Fitting a minibinder to a Pseudomonas phage tail assembly chaperone-like protein

A surface that mixes nonpolar side chains with lysines and arginines poses a chemical problem: a binder has to cover the former while leaving the charges either paired or in water. The site on this target, a phage tail assembly chaperone-like domain-containing protein from Pseudomonas, was such a surface. All structures and binding effects described here were estimated by computation, and none was tested experimentally.

Target sequence: MRKYLALNDAREVIAHLIEGVHEIPSDAVLIDAERWYEVTQNIGYTWHFSDDRVLSKHPKIVPLEDPARFERERRDTELAAVIWLRERHRDQKEIGFGTALSDAQFEELLLYIQALRDWPQSPNFPDIEHRPLAPAWIANQTE

Starting binder: RSLVERIVEEVSKKFGLPDKDRDFFLKVIRSGVYGKGEAEIFKLKYKPAFFEFFRLLEKYAEQ

In silico complex, binder last:
């Protein structure tokens, strides 16, 4: 399988692409498998691919050096992913044709949303072992 | 099912990933973006599973 790297304007690697798995942008660069795996498997580096086709790696700040920032971003993503369930339930209640969530599920949802909102103020923040846990049934929900 | 989906399921079962993390694993693989944000945290947390995916991908692609 042909392997590619997508680059930004500074020629830093931003995506790691495989023909047959990903769509390959026209400006992606073809690279041999050995170098592709080297770029893809190394953690903690920013990779530059020069016009002369030379790879160089530069240490970057690993996300764990700022765990509070990354944990807040994840919390924001989780909130955004479940807000529509609350809005749907409220709309369905107002219309009166019944709701996809039970009252018990809606209560679990509201508790989870509140736990997410409060997570950055928790004394356990940003310890990922203490993240608020989503109700298991959320994974079955579709728009 | 695509080959990518089958390998993600196989690796997730082998390493005991919860369904939520398996689903995110699939999103990460499909994006091709491994070096920033939540994808980088996932790669650090589930490092053996991430690399086993590529080992199996190469194995099955040779068949």
């Amino acid at each position: 399988m042909r392997k590619y790297l997508a680059l930004n304007d500074a020629r830093e690697v931003i995506a790691h692409l495989i023909e047959g798995v990903h769509e390959i942008p026209s400006d992606a660069v073809l690279i041999d498998a050995e170098r592709w795996y080297e770029v893809t498997q190394n953690i903690g580096y920013t990779w530059h691919f020069s016009d002369d086709r030379v790879l160089s790696k530069h240490p970057k700040i690993v996300p764990l050096e700022d765990p509070a920032r990354f944990e807040r971003e994840r919390r924001d993503t989780e909130l955004a992913a479940v807000i529509w369930l609350r809005e749907r339930h409220r709309d369905q209640k107002e219309i009166g044709f019944g709701t996809a969530l039970s009252d018990a599920q809606f209560e679990e949802l509201l508790l989870y949303i509140q736990a997410l909102r409060d997570w950055p103020q928790s004394p356990n923040f940003p310890d990922i072992e203490h993240r608020p846990l989503a109700p298991a049934w959320i994974a079955n929900q579709t728009e | 099912r695509s080959l990518v989906e089958r390998i993600v399921e196989e690796v997730s079962k082998k390493f005991g990933l919860p369904d939520k993390d398996r689903d995110f694993f699939l999103k990460v693989i499909r994006s091709g973006v491994y070096g920033k944000g939540e994808a980088e945290i996932f790669k650090l947390k589930y490092k053996p599973a991430f690399f086993e995916f590529f080992r199996l991908l190469e194995k099955y692609a040779e068949q």

The 63-residue binder had three helices. Helix 3 supplied most of the interface, reaching from target F70 and R74, past W36 and Y37, to M1, while the preceding loop lay against target H16. Each design was made from the current lead, initially this sequence, and compared with it. Mutations always refer to the binder.

K20E reversed a charge in helix 2, where the lysine had no lasting contact with the target. Predicted affinity was essentially unchanged, and the mutation was not kept. The glutamate only grazed target R74, probably too little to matter.

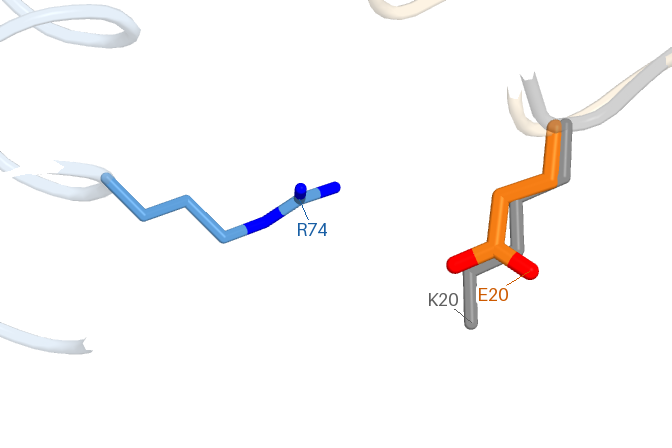
K20E near target R74, with the old side chain gray, the new one orange and target residues blue. Each close-up shows one of several predicted models, with close polar atoms joined by dashes; only those that persist from model to model count as bonds in the text.

L44E put an acid in helix 3 in place of a leucine that rested on target I43. The modelled interface improved, and this design became the current lead. E44 lay against target F70 and formed a salt bridge with R131, suggesting that a negative charge suited this arginine-bearing patch.

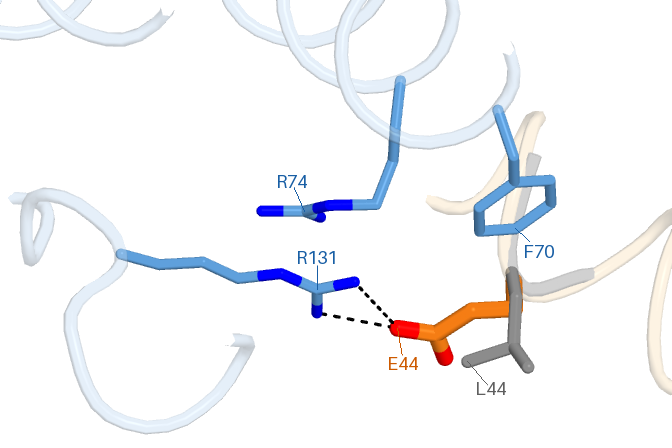
L44E with target F70, R74 and R131.

G32L added a side chain to the loop glycine whose backbone hydrogen-bonded to that of target H16. Predicted affinity was far lower, and the binder could not be placed reliably. Close backbone pairing may require the small size or conformational freedom of glycine.

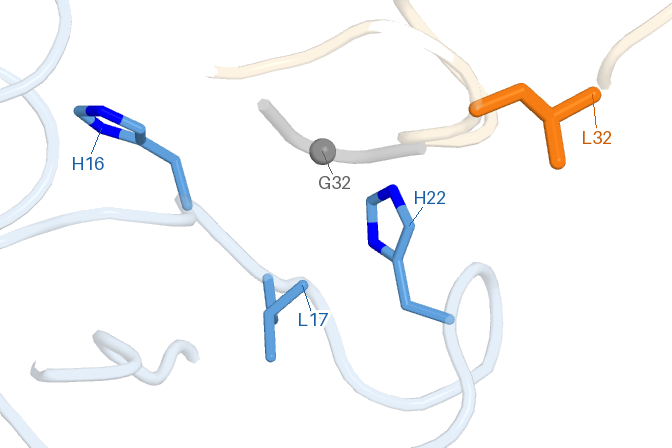
G32L overlaid on the lead's pose, with target H16, L17 and H22.

L57F enlarged a helix 3 leucine that touched target M1 and V21. The calculation disfavored it. The ring kept both contacts and reached target G20, but binder F54 lost target T40, so the extra bulk may have disturbed neighboring packing.

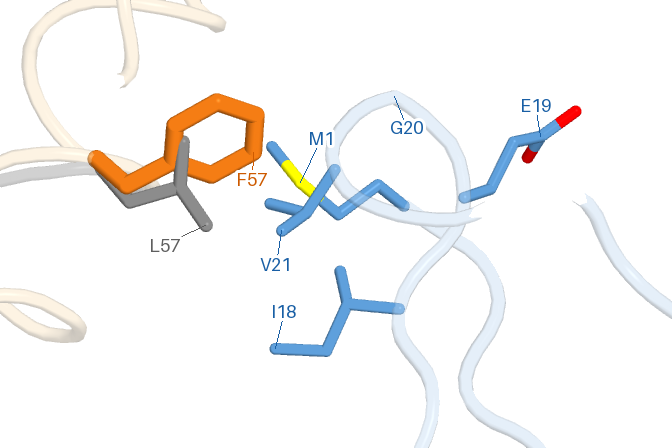
L57F with target M1, G20 and V21.

S31Q and F54V were made together. S31, in helix 2, brushed target L17 and H22, whereas F54, in helix 3, nestled among target I18, W36, Y37 and T40. The pair was predicted to impair binding severely. Q31 skimmed H22, and V54 reached only W36 and Y37. An underfilled hydrophobic patch was a plausible cause, although the glutamine may have contributed.

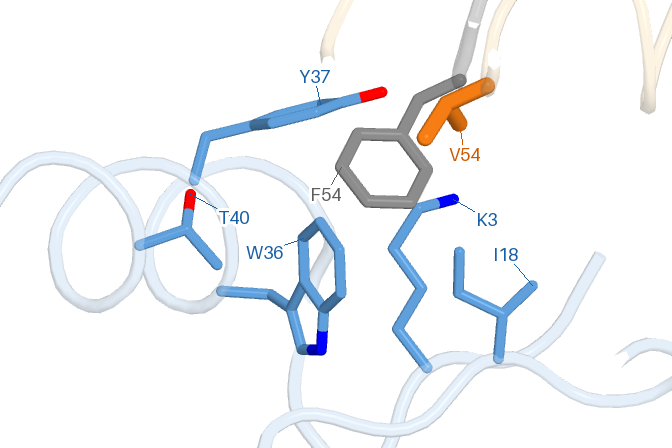
F54V with target I18, W36, Y37 and T40.

G35L altered a loop glycine whose backbone hydrogen-bonded to target K60, and F50Y a helix 3 residue without a steady partner in the current lead. The modelled interface deteriorated sharply. L35 kept the bond and added target V13 and H16, while Y50 made only glancing contacts. Binder Y34, K43 and F54 all lost their packing against target T40, which perhaps outweighed the gains.

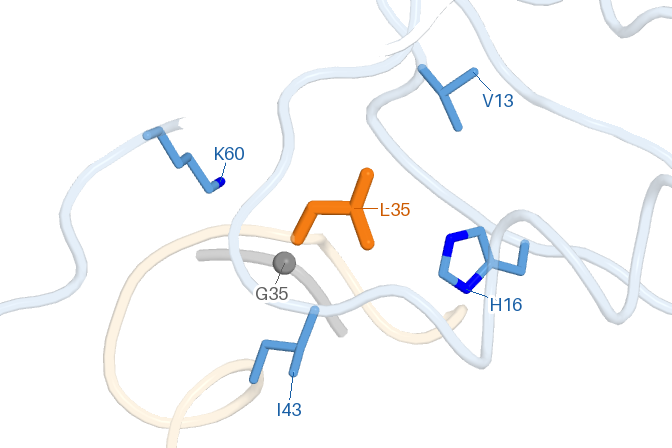
G35L with target V13, H16 and K60.

G32Y placed an aromatic ring on the glycine paired with target H16. It was strongly disfavored by the calculation. No dependable binding geometry emerged, again suggesting little room for a side chain.

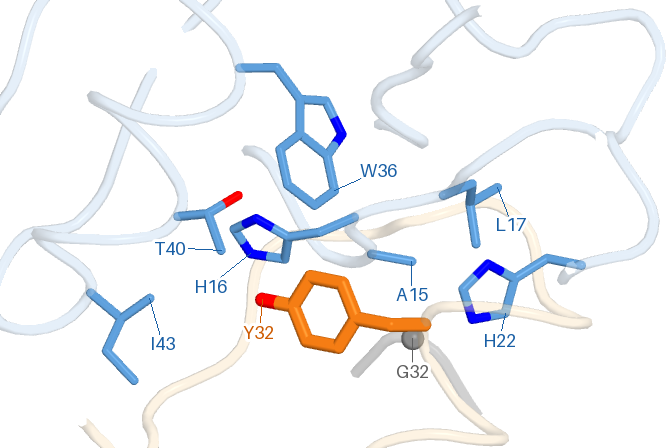
G32Y overlaid on the lead's pose, with target H16, W36 and T40.

K45M removed a helix 3 lysine that touched target F70 and formed a salt bridge with E73, while F54W enlarged the ring in the hydrophobic patch. Predicted affinity was lower. The binder shifted, M45 made only faint contacts, and W54 retained target W36, Y37 and T40 but missed I18. Either the lost charge pair or the larger ring could have been responsible.

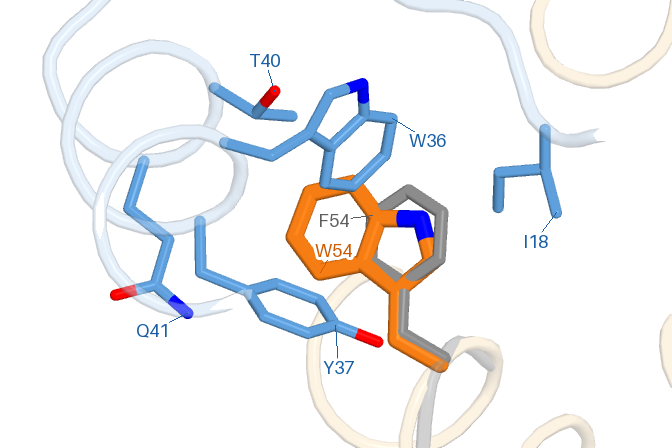
F54W with target I18, W36, Y37 and T40.

S31T changed the lightly engaged serine, and Y34E replaced a loop tyrosine lying across target H16, T40 and I43. Together they were predicted to diminish binding greatly. T31 scarcely met target H22. E34 hydrogen-bonded to target I14 and H16 but left T40, as did binder K43 and F54. The new polar bonds apparently could not replace that packing, though neither mutation was tested alone.

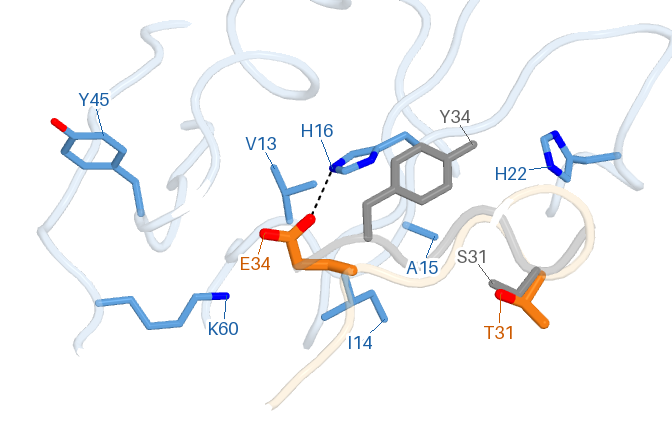
Y34E and S31T with target I14, H16 and H22.

E44W exchanged the glutamate contacting target F70 and R131 for a large aromatic residue. The modelled interface deteriorated. Tryptophan leaned on target I43 and F70 in a shifted pose, and its nonpolar surface seemed a poor trade for the R131 salt bridge.

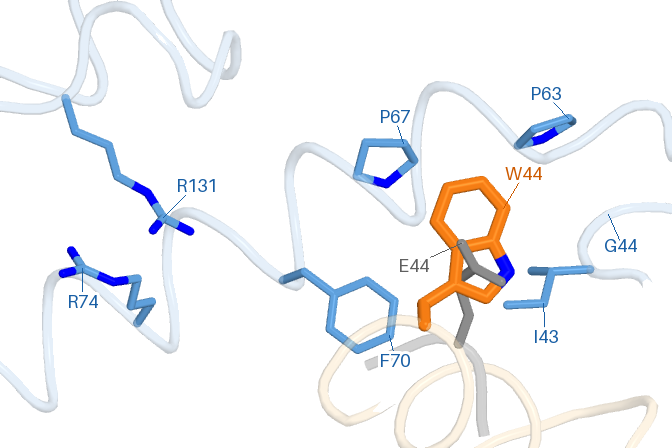
E44W with target I43, F70 and R131.

S31L, made alone, replaced the serine at the fringe of target L17 and H22. Predicted affinity fell steeply, and the binder's placement became uncertain. The serine's slight contacts did not explain so large an effect.

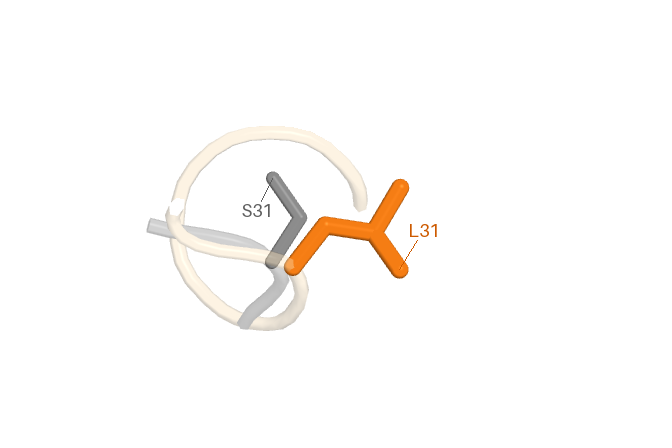
S31L overlaid on the lead's pose, with no target residue near enough to draw.

E44Y substituted tyrosine for the acid paired with target R131. It was predicted to impair binding. The binder moved, and Y44 settled against target E65. With leucine, tryptophan and tyrosine all ranking below glutamate, charge appeared more useful here than bulk.

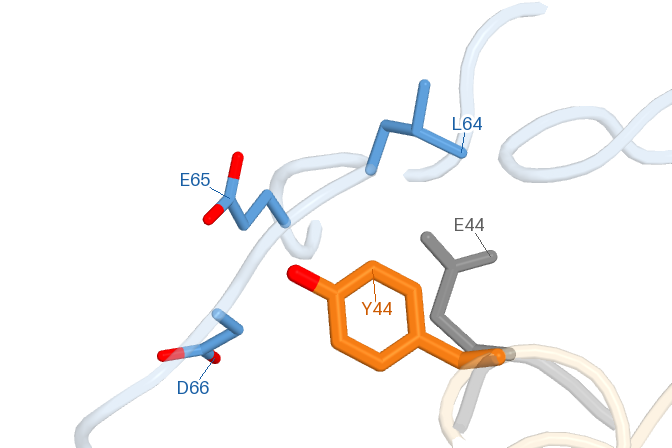
E44Y with target L64, E65 and D66.

F50D introduced a charge where phenylalanine had no persistent target contact. The calculation heavily disfavored it and gave no reliable complex. Interface contacts offered no explanation, but aspartate, a poor helix former, might have destabilized the binder itself.

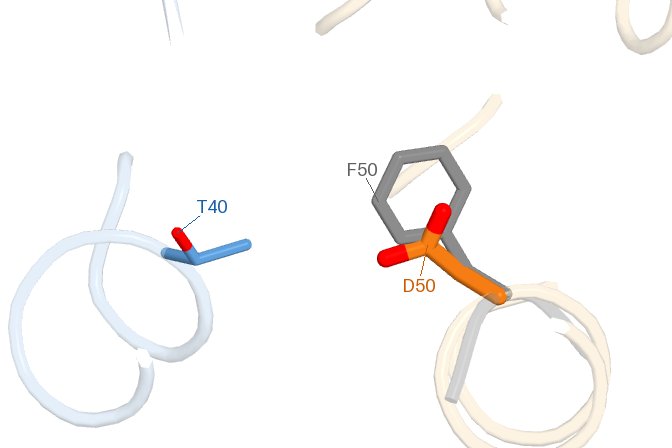
F50D overlaid on the lead's pose, with target T40.

G32T changed the glycine bonded to target H16, and Y46D a helix 3 tyrosine that just reached target T77. Predicted affinity was much lower, with no well-defined pose. This agreed with the other replacements of G32, although the share due to Y46D was unknown.

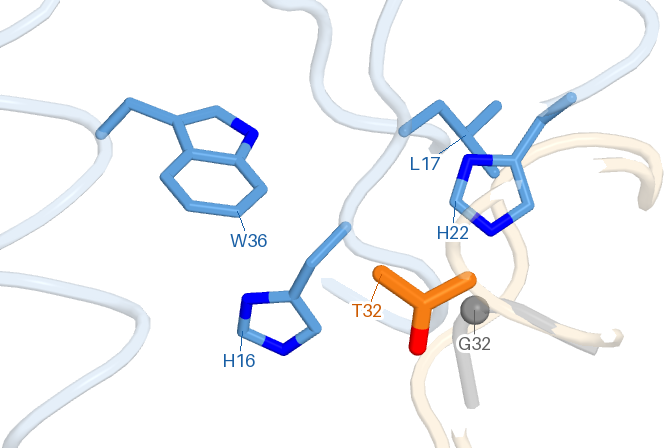
G32T overlaid on the lead's pose, with target H16, L17 and H22.

L57E made an acid of the leucine beside target M1 and V21. It was predicted to diminish binding drastically, and no trustworthy arrangement resulted. Those nonpolar side chains presumably offered a carboxylate nothing in return for shedding water.

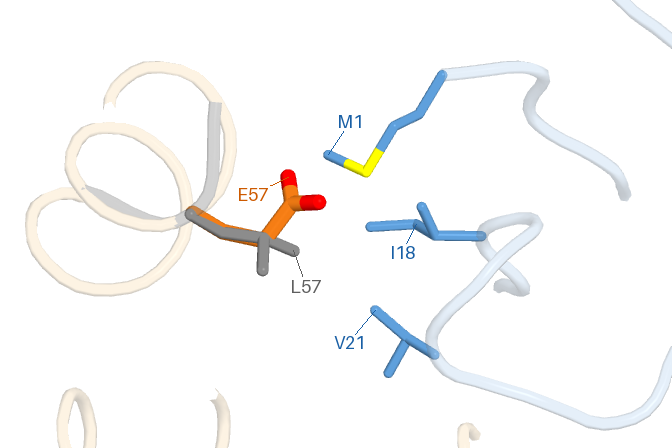
L57E overlaid on the lead's pose, with target M1, I18 and V21.

F15Y modified a helix 1 ring resting on target T77, A80 and A81, while V33M lengthened a loop residue bordering target I14 and A15. Predicted binding stayed about level, and neither was retained. Y15 kept only A81, and M33 remained peripheral. Gains elsewhere, including binder L57 against target I18, may have offset the losses.

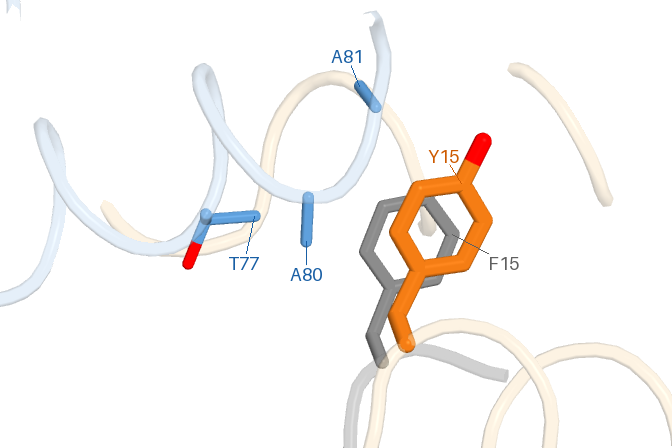
F15Y with target T77, A80 and A81.

K47Q and E62A both lay in helix 3, where K47 hydrogen-bonded to the backbone of target Q41 and E62 had no regular partner. Predicted affinity was higher, and both joined L44E in the current lead. Q47 preserved the bond and also packed against Q41, while A62 stayed unengaged. The closer fit may have helped, but the two effects could not be separated.

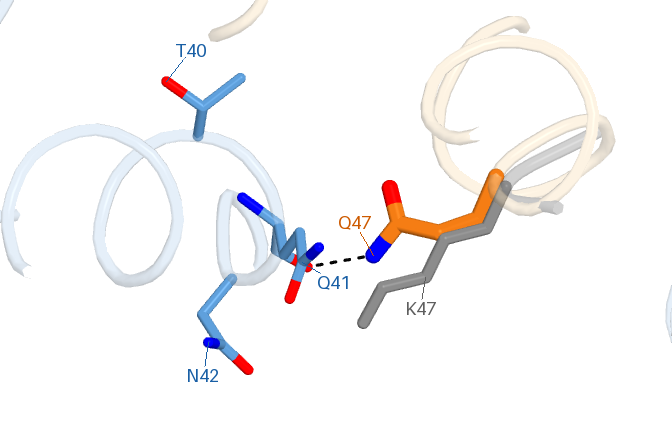
K47Q with target T40, Q41 and N42.

L57I reshaped the leucine against target M1 and V21, and E58W replaced a glutamate that formed a salt bridge with target K3 and a hydrogen bond with Y37. The design was strongly disfavored by the calculation and could not be positioned with confidence. Lost polar pairing, altered branching or both might have accounted for this.

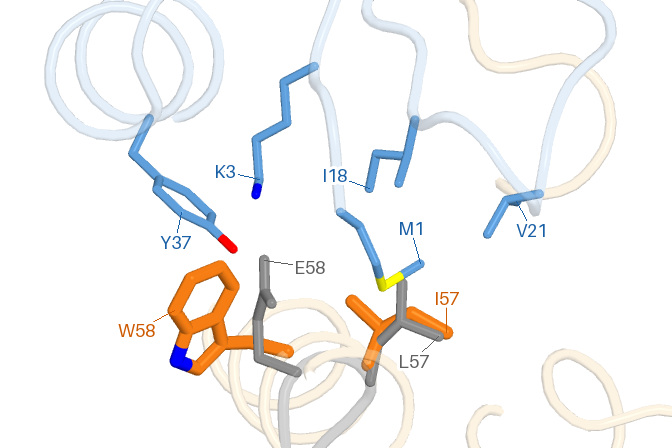
E58W and L57I overlaid on the lead's pose, with target M1, K3, V21 and Y37.

K43F replaced a helix 3 lysine that lay along target T40 and I43 and hydrogen-bonded to the T40 backbone. It was predicted to boost binding greatly and was carried forward. F43 contacted only target I43, but binder F51 gained target Y37 and T40, and binder L57 gained target I18. Better nonpolar packing along helix 3 probably outweighed the lost hydrogen bond and the contacts given up by binder F15 and Y34.

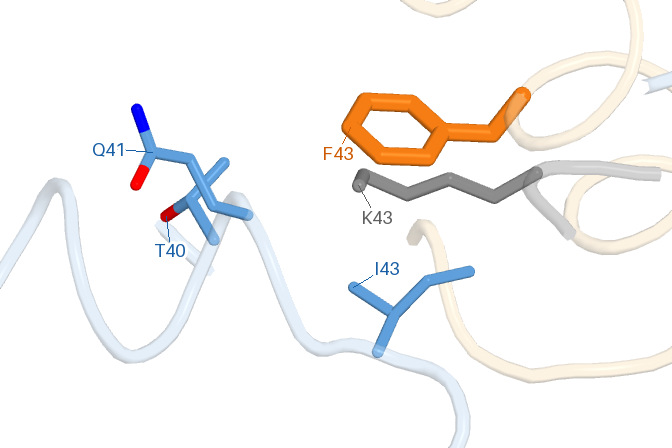
K43F with target T40, Q41 and I43.

The best design overall carried K43F, L44E, K47Q and E62A. Its interface was modelled with confidence, and its predicted affinity was far higher than that of the starting binder.

Final binder: RSLVERIVEEVSKKFGLPDKDRDFFLKVIRSGVYGKGEAEIFFEKYQPAFFEFFRLLEKYAAQ

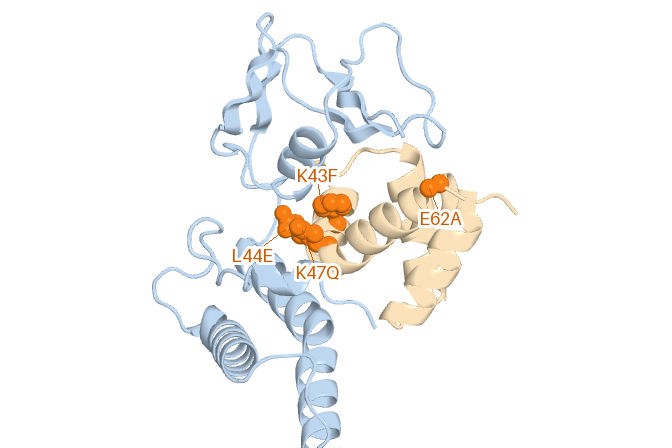
The final complex, with the target pale blue, the binder pale orange and the mutated side chains as orange spheres.

For this target, the predictions favored a hydrophobic helix face with acids toward either end. Binder F43 covered target I43, binder F51 and F54 lay on the target helix around Y37 and T40, and binder L57 met target M1, I18 and V21. In the final model, binder E44 paired with target R74 and R131, E40 with target K60, and E58 with target K3. Binder Q47 and A62 were favored as a pair. In the binder's loop, G32 and G35 made backbone hydrogen bonds to target H16 and K60, and the Y34 ring spanned target H16 and T40.

The calculations argued against a side chain at binder position 32, leucine at 31, aromatic residues at 44, aspartate at 50, and either a ring or an acid at 57. Changes at 34, 35, 54 and 58 were disfavored only in combinations, so the case for preserving those residues was less direct.